# Design review: a nanobody against RsfS

The target was the bacterial ribosomal silencing factor RsfS.

Target sequence: MDTLDKAKLCMKIILERKAVDPVLFEVGKLTSIADYFLIASGTSSRQVQAMANHLLKKMKEAGFRAYGLEGAEEGHWILVDYGDIVIHLFYQPFREFYDLEGLWVEAPRITIDHPDLDGDIP

Starting nanobody, numbered sequentially rather than by an antibody scheme: QVQLQESGGGLVQPGGSLRLSCAASGFTFSSYVMSWVRQAPGEGREWVSDIGHKGDNAFYADSVKGRFTIARDNVKNTLYLLMDSLKSDDTAVYYCARRDVARGFRLSALDHWGQGTQVTVSS

Modelled complex:
């Protein structure tokens, strides 16, 4: 599975837990941190925690383990690090405050307009 | 050559107030979320507060909420921490730091730190 397909899988999984305004940035040419950032919101800290737990479970079932997990105890800003993809899950006020997206204005956005992604998930 | 220099620490009695300053140079100050972090004797570093790029919104640790106010002046490239109702538990070295937001919320995402200024709250 290539990195973009893996990122699309992550997006599909968080949408199963009603992620709000997910955006996928192709950042590999702009930073060494990762190839893609996936950024999304939840409407509460508990929903953010539930999204992260669901993501971790489904990705593990697909054969991917996170290298890092930050912020899960509070659910304000949860970072899930898969190496080539970093997922940022925010309780919405924290997303607006930190404005991570403002750092990547010049980065290509990968648009997934349709909830029926072509990627197969078990 | 990012440089951050804190000042304004000192000895104060419980219930007192202090204003810390942090002079920034060598980078576009108004483009960064800025942080205060403290370290009490024998303790790990504790995040205190973050302030957004424009200075119109901020987050605080529960231990200081309602007593501390973070502020910034983007014309003077200066970060402030206004500390009121100080307690002995606030005794620490206070550090100004710059957040690389792409690296997350953890203290490891603070990529440049000042040397710190000592605040001592003692009767």
């Amino acid at each position: 599975m290539d990195t973009l397909d893996k990122a699309k899988l992550c997006m599909k999984i968080i949408l199963e837990r009603k992620a709000v305004d997910p955006v996928l940035f192709e950042v590999g040419k702009l930073t060494s941190i990762a190839d893609y950032f996936l950024i999304a919101s939840g409407t509460s800290s508990r929903q953010v925690q539930a999204m992260a737990n669901h993501l971790l479970k489904k990705m593990k079932e697909a054969g991917f383990r996170a290298y890092g997990l930050e912020g899960a105890e509070e659910g304000h800003w949860i970072l899930v690090d898969y190496g080539d993809i970093v997922i940022h899950l925010f309780y919405q006020p924290f997303r607006e405050f930190y404005d991570l997206e403002g750092l990547w204005v010049e980065a290509p956005r990968i648009t997934i307009d349709h909830p029926d992604l072509d990627g197969d998930i078990p | 050559q990012v440089q951050l220099q804190e000042s304004g620490g000192g000895l104060v009695q419980p219930g007192g107030s202090l204003r810390l300053s942090c002079a920034a140079s060598g980078f576009t100050f108004s483009s960064y979320v800025m942080s205060w972090v403290r370290q009490a004797p024998g303790e790990g570093r504790e995040w205190v507060s973050d302030i957004g790029h424009k200075g119109d919104n901020a987050f605080y640790a529960d231990s200081v909420k309602g007593r501390f106010t973070i502020a910034r002046d983007n014309v003077k490239n200066t970060l402030y921490l206004l500390m009121d109702s100080l307690k002995s538990d606030d005794t620490a070295v206070y550090y100004c730091a710059r957040r690389d937001v792409a690296r997350g919320f953890r203290l490891s995402a603070l990529d440049h730190w000042g040397q710190g200024t000592q605040v001592t709250v003692s009767s």

All structures here were computed, so every effect on binding is a prediction rather than a measurement.

## 1. His53Leu

Binder His53, in CDR2, only grazed target Tyr98. His53Leu yielded a binder predicted to grip the target less firmly than the starting sequence, which remained the working design. The variant could not be placed on the target with confidence. This position may have needed a polar group, which leucine lacks.

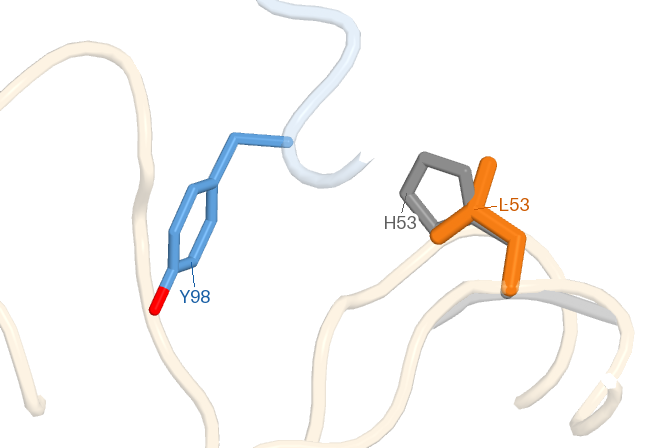
His53Leu laid onto the earlier design's pose, with the old side chain in gray, the new one in orange and target Tyr98 in blue. Here and below, any dashes link polar atoms that lie close in one sampled model; only those that persist from model to model count as bonds in the text.

## 2. Val101Leu

In CDR3, binder Val101 sat against target Trp77, Tyr98 and Leu100. Once Val101Leu was made, the modelled grip was looser than that of the working design, so valine stayed. No reliable pose emerged. Leucine is also hydrophobic but reaches farther, which suggested that this patch was sensitive to side-chain size and shape.

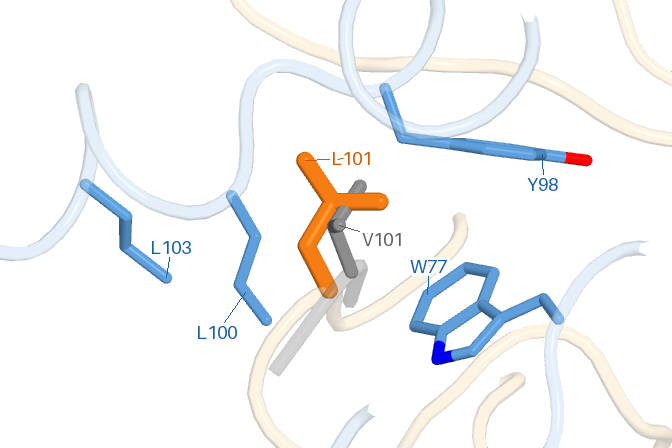
Val101Leu with target Trp77, Tyr98, Leu100 and Leu103.

## 3. Arg106Ser

Binder Arg106, in CDR3, lay against target Glu70 and formed a salt bridge with it. The Arg106Ser variant was predicted to bind about as tightly as the working design and was not adopted in this round. Serine kept the contact with Glu70 and made a hydrogen bond to it. A short hydroxyl side chain apparently could stand in for the charge pair.

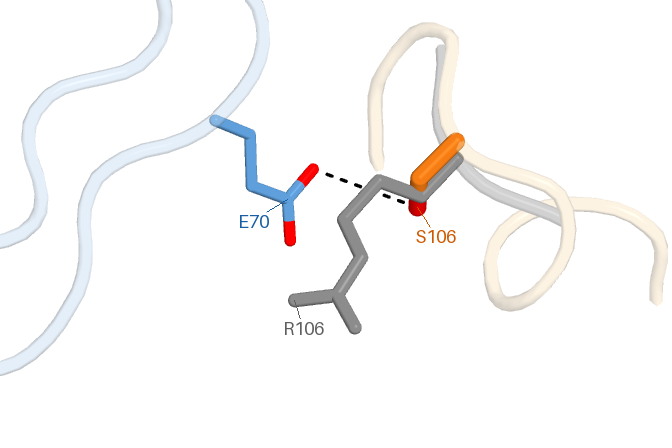
Arg106Ser beside target Glu70.

## 4. Arg99Gly

Binder Arg99, in CDR3, rested on target Tyr98. With Arg99Gly, predicted binding went down sharply, and arginine was retained. The modelling gave no trustworthy complex. Removing the side chain probably took away a surface for the tyrosine ring to lean on, and glycine may also have made the loop more mobile.

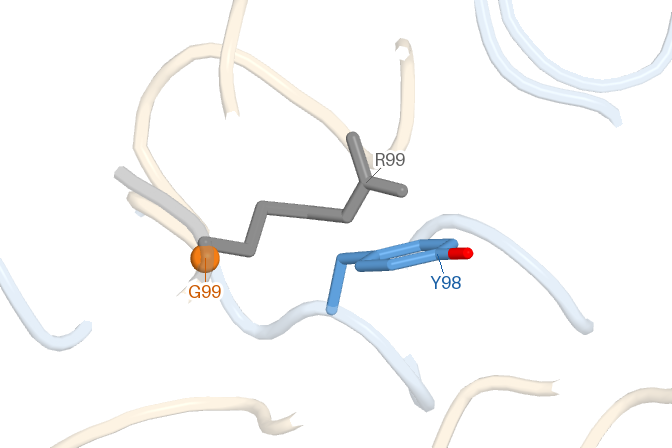
Arg99Gly laid onto the earlier design's pose, with target Tyr98.

## 5. Asp50Leu

Binder Asp50, in CDR2, touched target Phe97 and Tyr98 and hydrogen-bonded to the latter. Swapping in Asp50Leu left a far weaker predicted binder, and the mutation was dropped. Its placement on the target was uncertain. A leucine side chain cannot form that hydrogen bond, so the likely lesson was that tyrosine needed a polar partner here despite the aromatic surroundings.

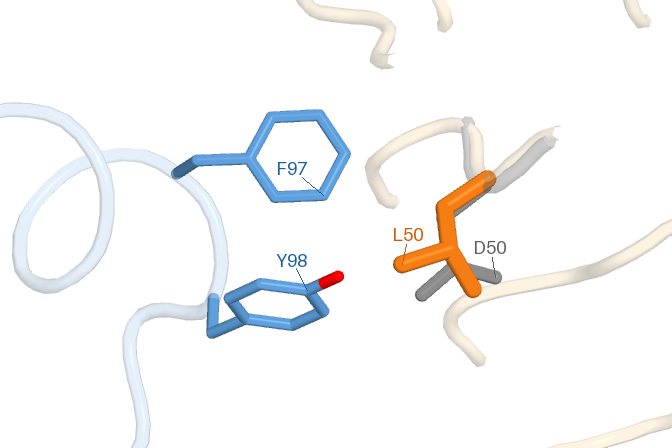
Asp50Leu laid onto the earlier design's pose, with target Phe97 and Tyr98.

## 6. Val101Ile

This round returned to binder Val101 and its contacts with target Trp77, Tyr98 and Leu100. Val101Ile produced a binder expected to hold the target less firmly than the working design, which kept valine. The pose was again unresolved. Isoleucine preserves valine's branching near the backbone but, like leucine, adds a carbon, so both results pointed to limited room.

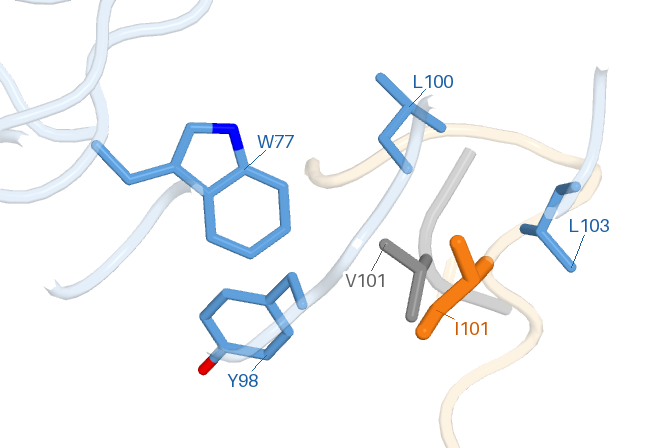
Val101Ile with target Trp77, Tyr98, Leu100 and Leu103.

## 7. Val33Tyr

Binder Val33, in CDR1, pressed against target Tyr98. Once Val33Tyr was made, the computed grip was much looser, and the working design was left unchanged. No dependable binding geometry was found. A large phenolic ring plausibly crowded the space where the target's own tyrosine had sat.

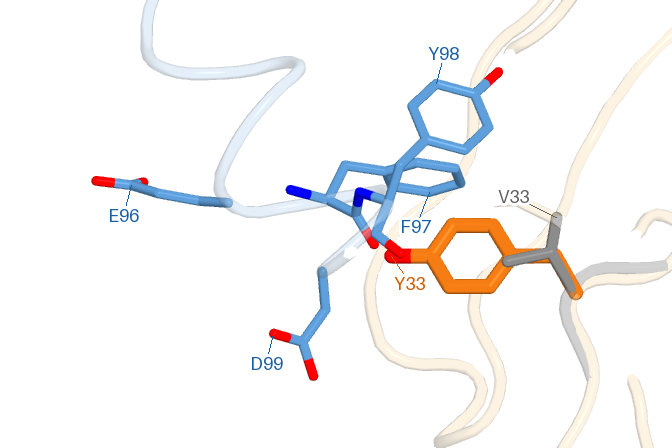
Val33Tyr laid onto the earlier design's pose, with target Glu96, Phe97, Tyr98 and Asp99.

## 8. Asn57Ile

In CDR2, binder Asn57 lay against target Phe97. The Asn57Ile variant was predicted to bind less tightly than the working design and was set aside. It had no settled pose from which to read contacts. Although isoleucine often pairs well with an aromatic ring, its branched, nonpolar side chain may have suited this loop less well than a compact polar one.

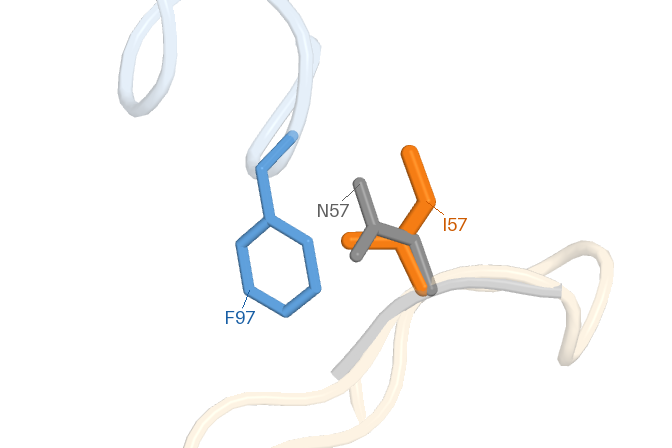
Asn57Ile beside target Phe97.

## 9. Arg99Leu

Binder Arg99, the CDR3 residue resting on target Tyr98, was next changed to leucine. With Arg99Leu, predicted binding fell, and arginine stayed. The complex could not be modelled with confidence. The loss was smaller than with glycine, perhaps because leucine supplied some packing surface while lacking arginine's reach and flat, charged tip.

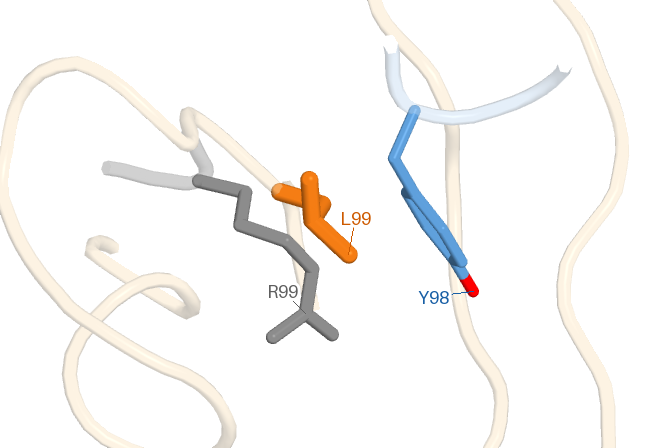
Arg99Leu beside target Tyr98.

## 10. Gly104Pro

Binder Gly104, in CDR3, made only glancing contact with target Trp77 and Leu79. Introducing Gly104Pro left a much weaker binder in the prediction, so glycine was kept. No convincing pose resulted. Proline adds bulk and restricts the backbone, and either effect could have displaced the neighbouring loop residues that met the target.

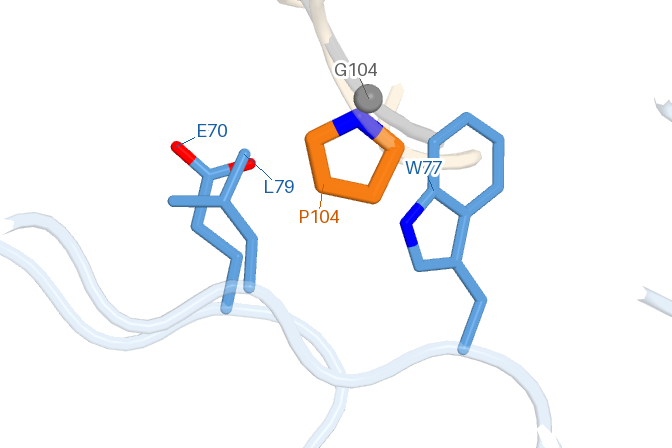
Gly104Pro with target Glu70, Trp77 and Leu79.

## 11. Asn57Asp

Binder Asn57, the CDR2 contact with target Phe97, was changed to its acidic counterpart. Asn57Asp yielded a binder predicted to grip the target more firmly, and it became the working design. Aspartate lay against Phe97 as asparagine had, so the contacts did not explain the gain. With shape nearly unchanged, the negative charge may have helped electrostatically or steadied the loop.

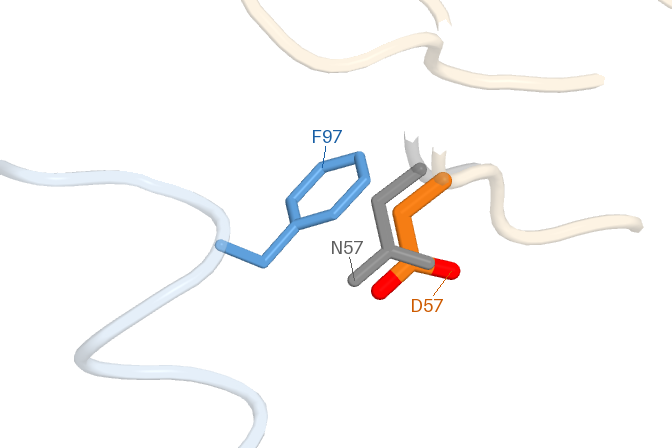
Asn57Asp beside target Phe97.

## 12. Asp100Trp

Binder Asp100, in CDR3, had no consistent contact with the target. Once Asp100Trp was made, the modelled grip was looser than that of the working design, and aspartate stayed. Tryptophan reached target Ile33, but binder Val101 lost its contact with target Tyr98. The bulky ring seemed to have shifted the loop, gaining a contact at the expense of a more useful one.

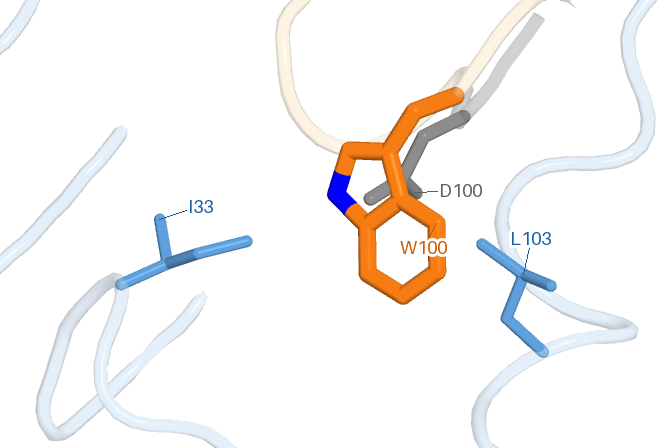
Asp100Trp with target Ile33 and Leu103.

## 13. Ala102Val

Binder Ala102, in CDR3, set its methyl group against target Phe37. The Ala102Val variant was computed to bind far less tightly than the working design and was not carried forward. It could not be reliably positioned. So large a penalty for a modest increase in size suggested a close fit with little room beyond alanine.

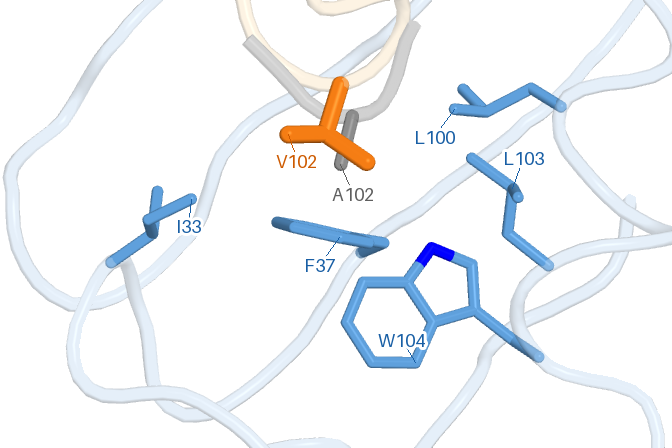
Ala102Val with target Ile33, Phe37, Leu100, Leu103 and Trp104.

## 14. Val33Ile

Binder Val33, the CDR1 contact with target Tyr98, was lengthened by one carbon. With Val33Ile, predicted binding went down, and valine was retained. Isoleucine still touched Tyr98, so the contacts alone gave no reason for the loss. Taken with the larger penalty for tyrosine, the result was consistent with crowding that grew with side-chain size.

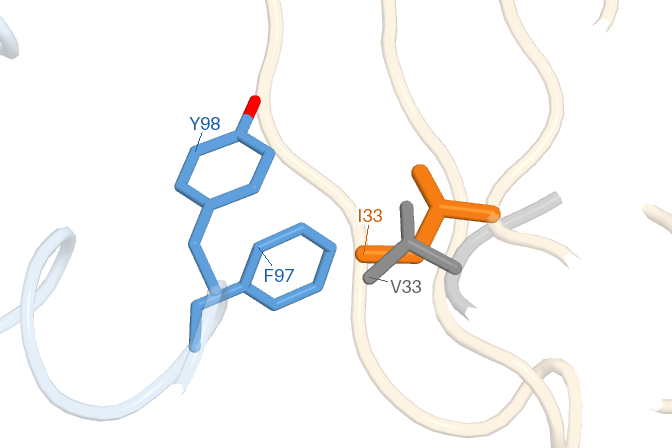
Val33Ile with target Phe97 and Tyr98.

## 15. His53Arg

In the working design, binder His53 of CDR2 lightly brushed target Tyr98 and Asp99. Swapping in His53Arg left a stronger predicted binder, and the mutation was carried forward alongside Asn57Asp. Arginine formed a hydrogen bond to the backbone of target Tyr98. Its length and donor groups probably turned a marginal contact into a useful one, in a way that leucine could not.

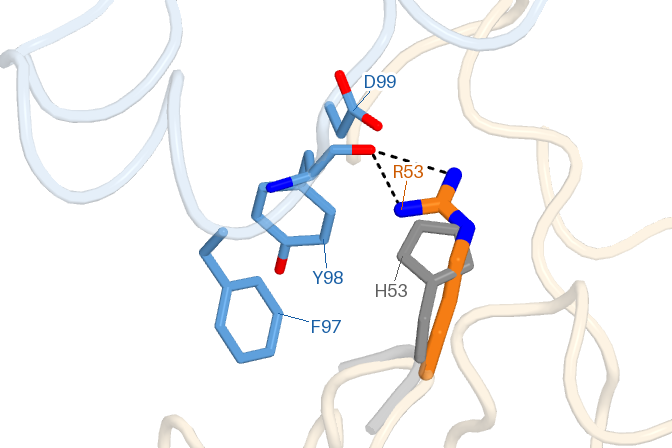
His53Arg with target Phe97, Tyr98 and Asp99.

## 16. Arg106Ser

Binder Arg106 still touched target Glu70 and formed a salt bridge with it, now in a design carrying Asp57 and Arg53. This Arg106Ser variant was predicted to bind more tightly than the working design and replaced it. Serine contacted and hydrogen-bonded to Glu70 just as in round 3, so the contacts did not account for the different outcome. The intervening CDR2 mutations may have subtly altered the pose or charge distribution in favor of the small neutral residue.

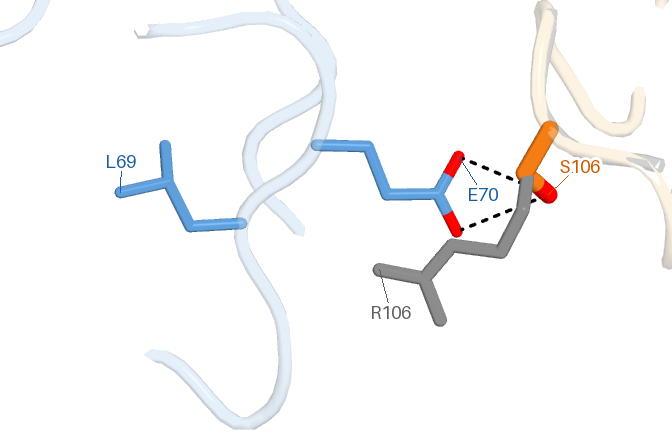
Arg106Ser with target Leu69 and Glu70.

## 17. Asp57Trp

Binder Asp57, in CDR2, sat against target Phe97. With Asp57Trp, predicted binding dropped steeply, and the working design kept aspartate. No credible pose was obtained. Tryptophan removed the charge and added a large ring system, and together with the isoleucine result this implied a preference for a small polar residue.

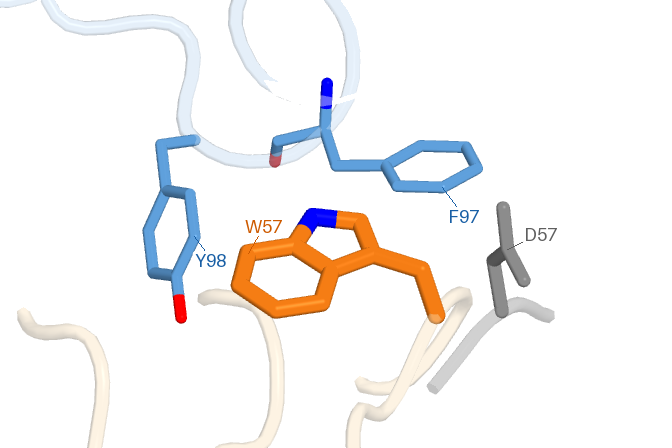
Asp57Trp with target Phe97 and Tyr98.

## The resulting design and what the target favored

The best design was the one from round 16, carrying His53Arg, Asn57Asp and Arg106Ser. Its predicted binding was far better than that of the starting nanobody, and its interface was modelled with confidence.

Final sequence: QVQLQESGGGLVQPGGSLRLSCAASGFTFSSYVMSWVRQAPGEGREWVSDIGRKGDDAFYADSVKGRFTIARDNVKNTLYLLMDSLKSDDTAVYYCARRDVARGFSLSALDHWGQGTQVTVSS

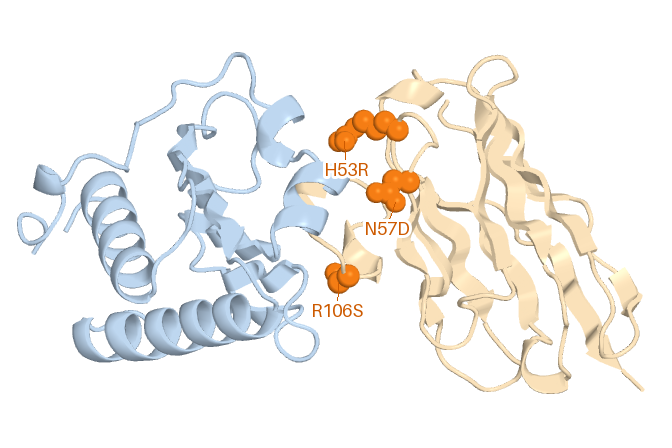
The whole final complex, with the target in pale blue, the binder in pale orange and the side chains that differ from the start as orange spheres.

The modelled interface centred on target Tyr98, which was surrounded by binder Val33, Asp50, Phe59, Arg99, Val101 and Phe105. Around it, the predictions favored compact valines at binder positions 33 and 101, a hydrogen-bonding aspartate at 50, a long arginine at 99, and another arginine at 53 to reach the target backbone. Against target Phe97, they favored a small acidic residue at binder position 57.

Along CDR3, the predictions favored keeping binder Ala102 against target Phe37, with Asp100 and Gly104 left in place. Binder Ser106 served target Glu70 as well as arginine did, and better once the CDR2 mutations were present. Binder Phe59 also met target Phe94 and Phe97, binder Phe105 met target Trp77, and binder Arg103 met target Ile33, but these positions were never varied, so their preferences remained open.

The changes to avoid, according to the predictions, were extra bulk at binder positions 33, 101 and 102, glycine at 99 and proline at 104. Every hydrophobic replacement tried at the polar positions 50, 53, 57, 99 and 100 also lowered predicted binding. Although this face of RsfS was rich in aromatic and aliphatic residues, the models favored a close fit and well-placed polar groups over added hydrophobic surface.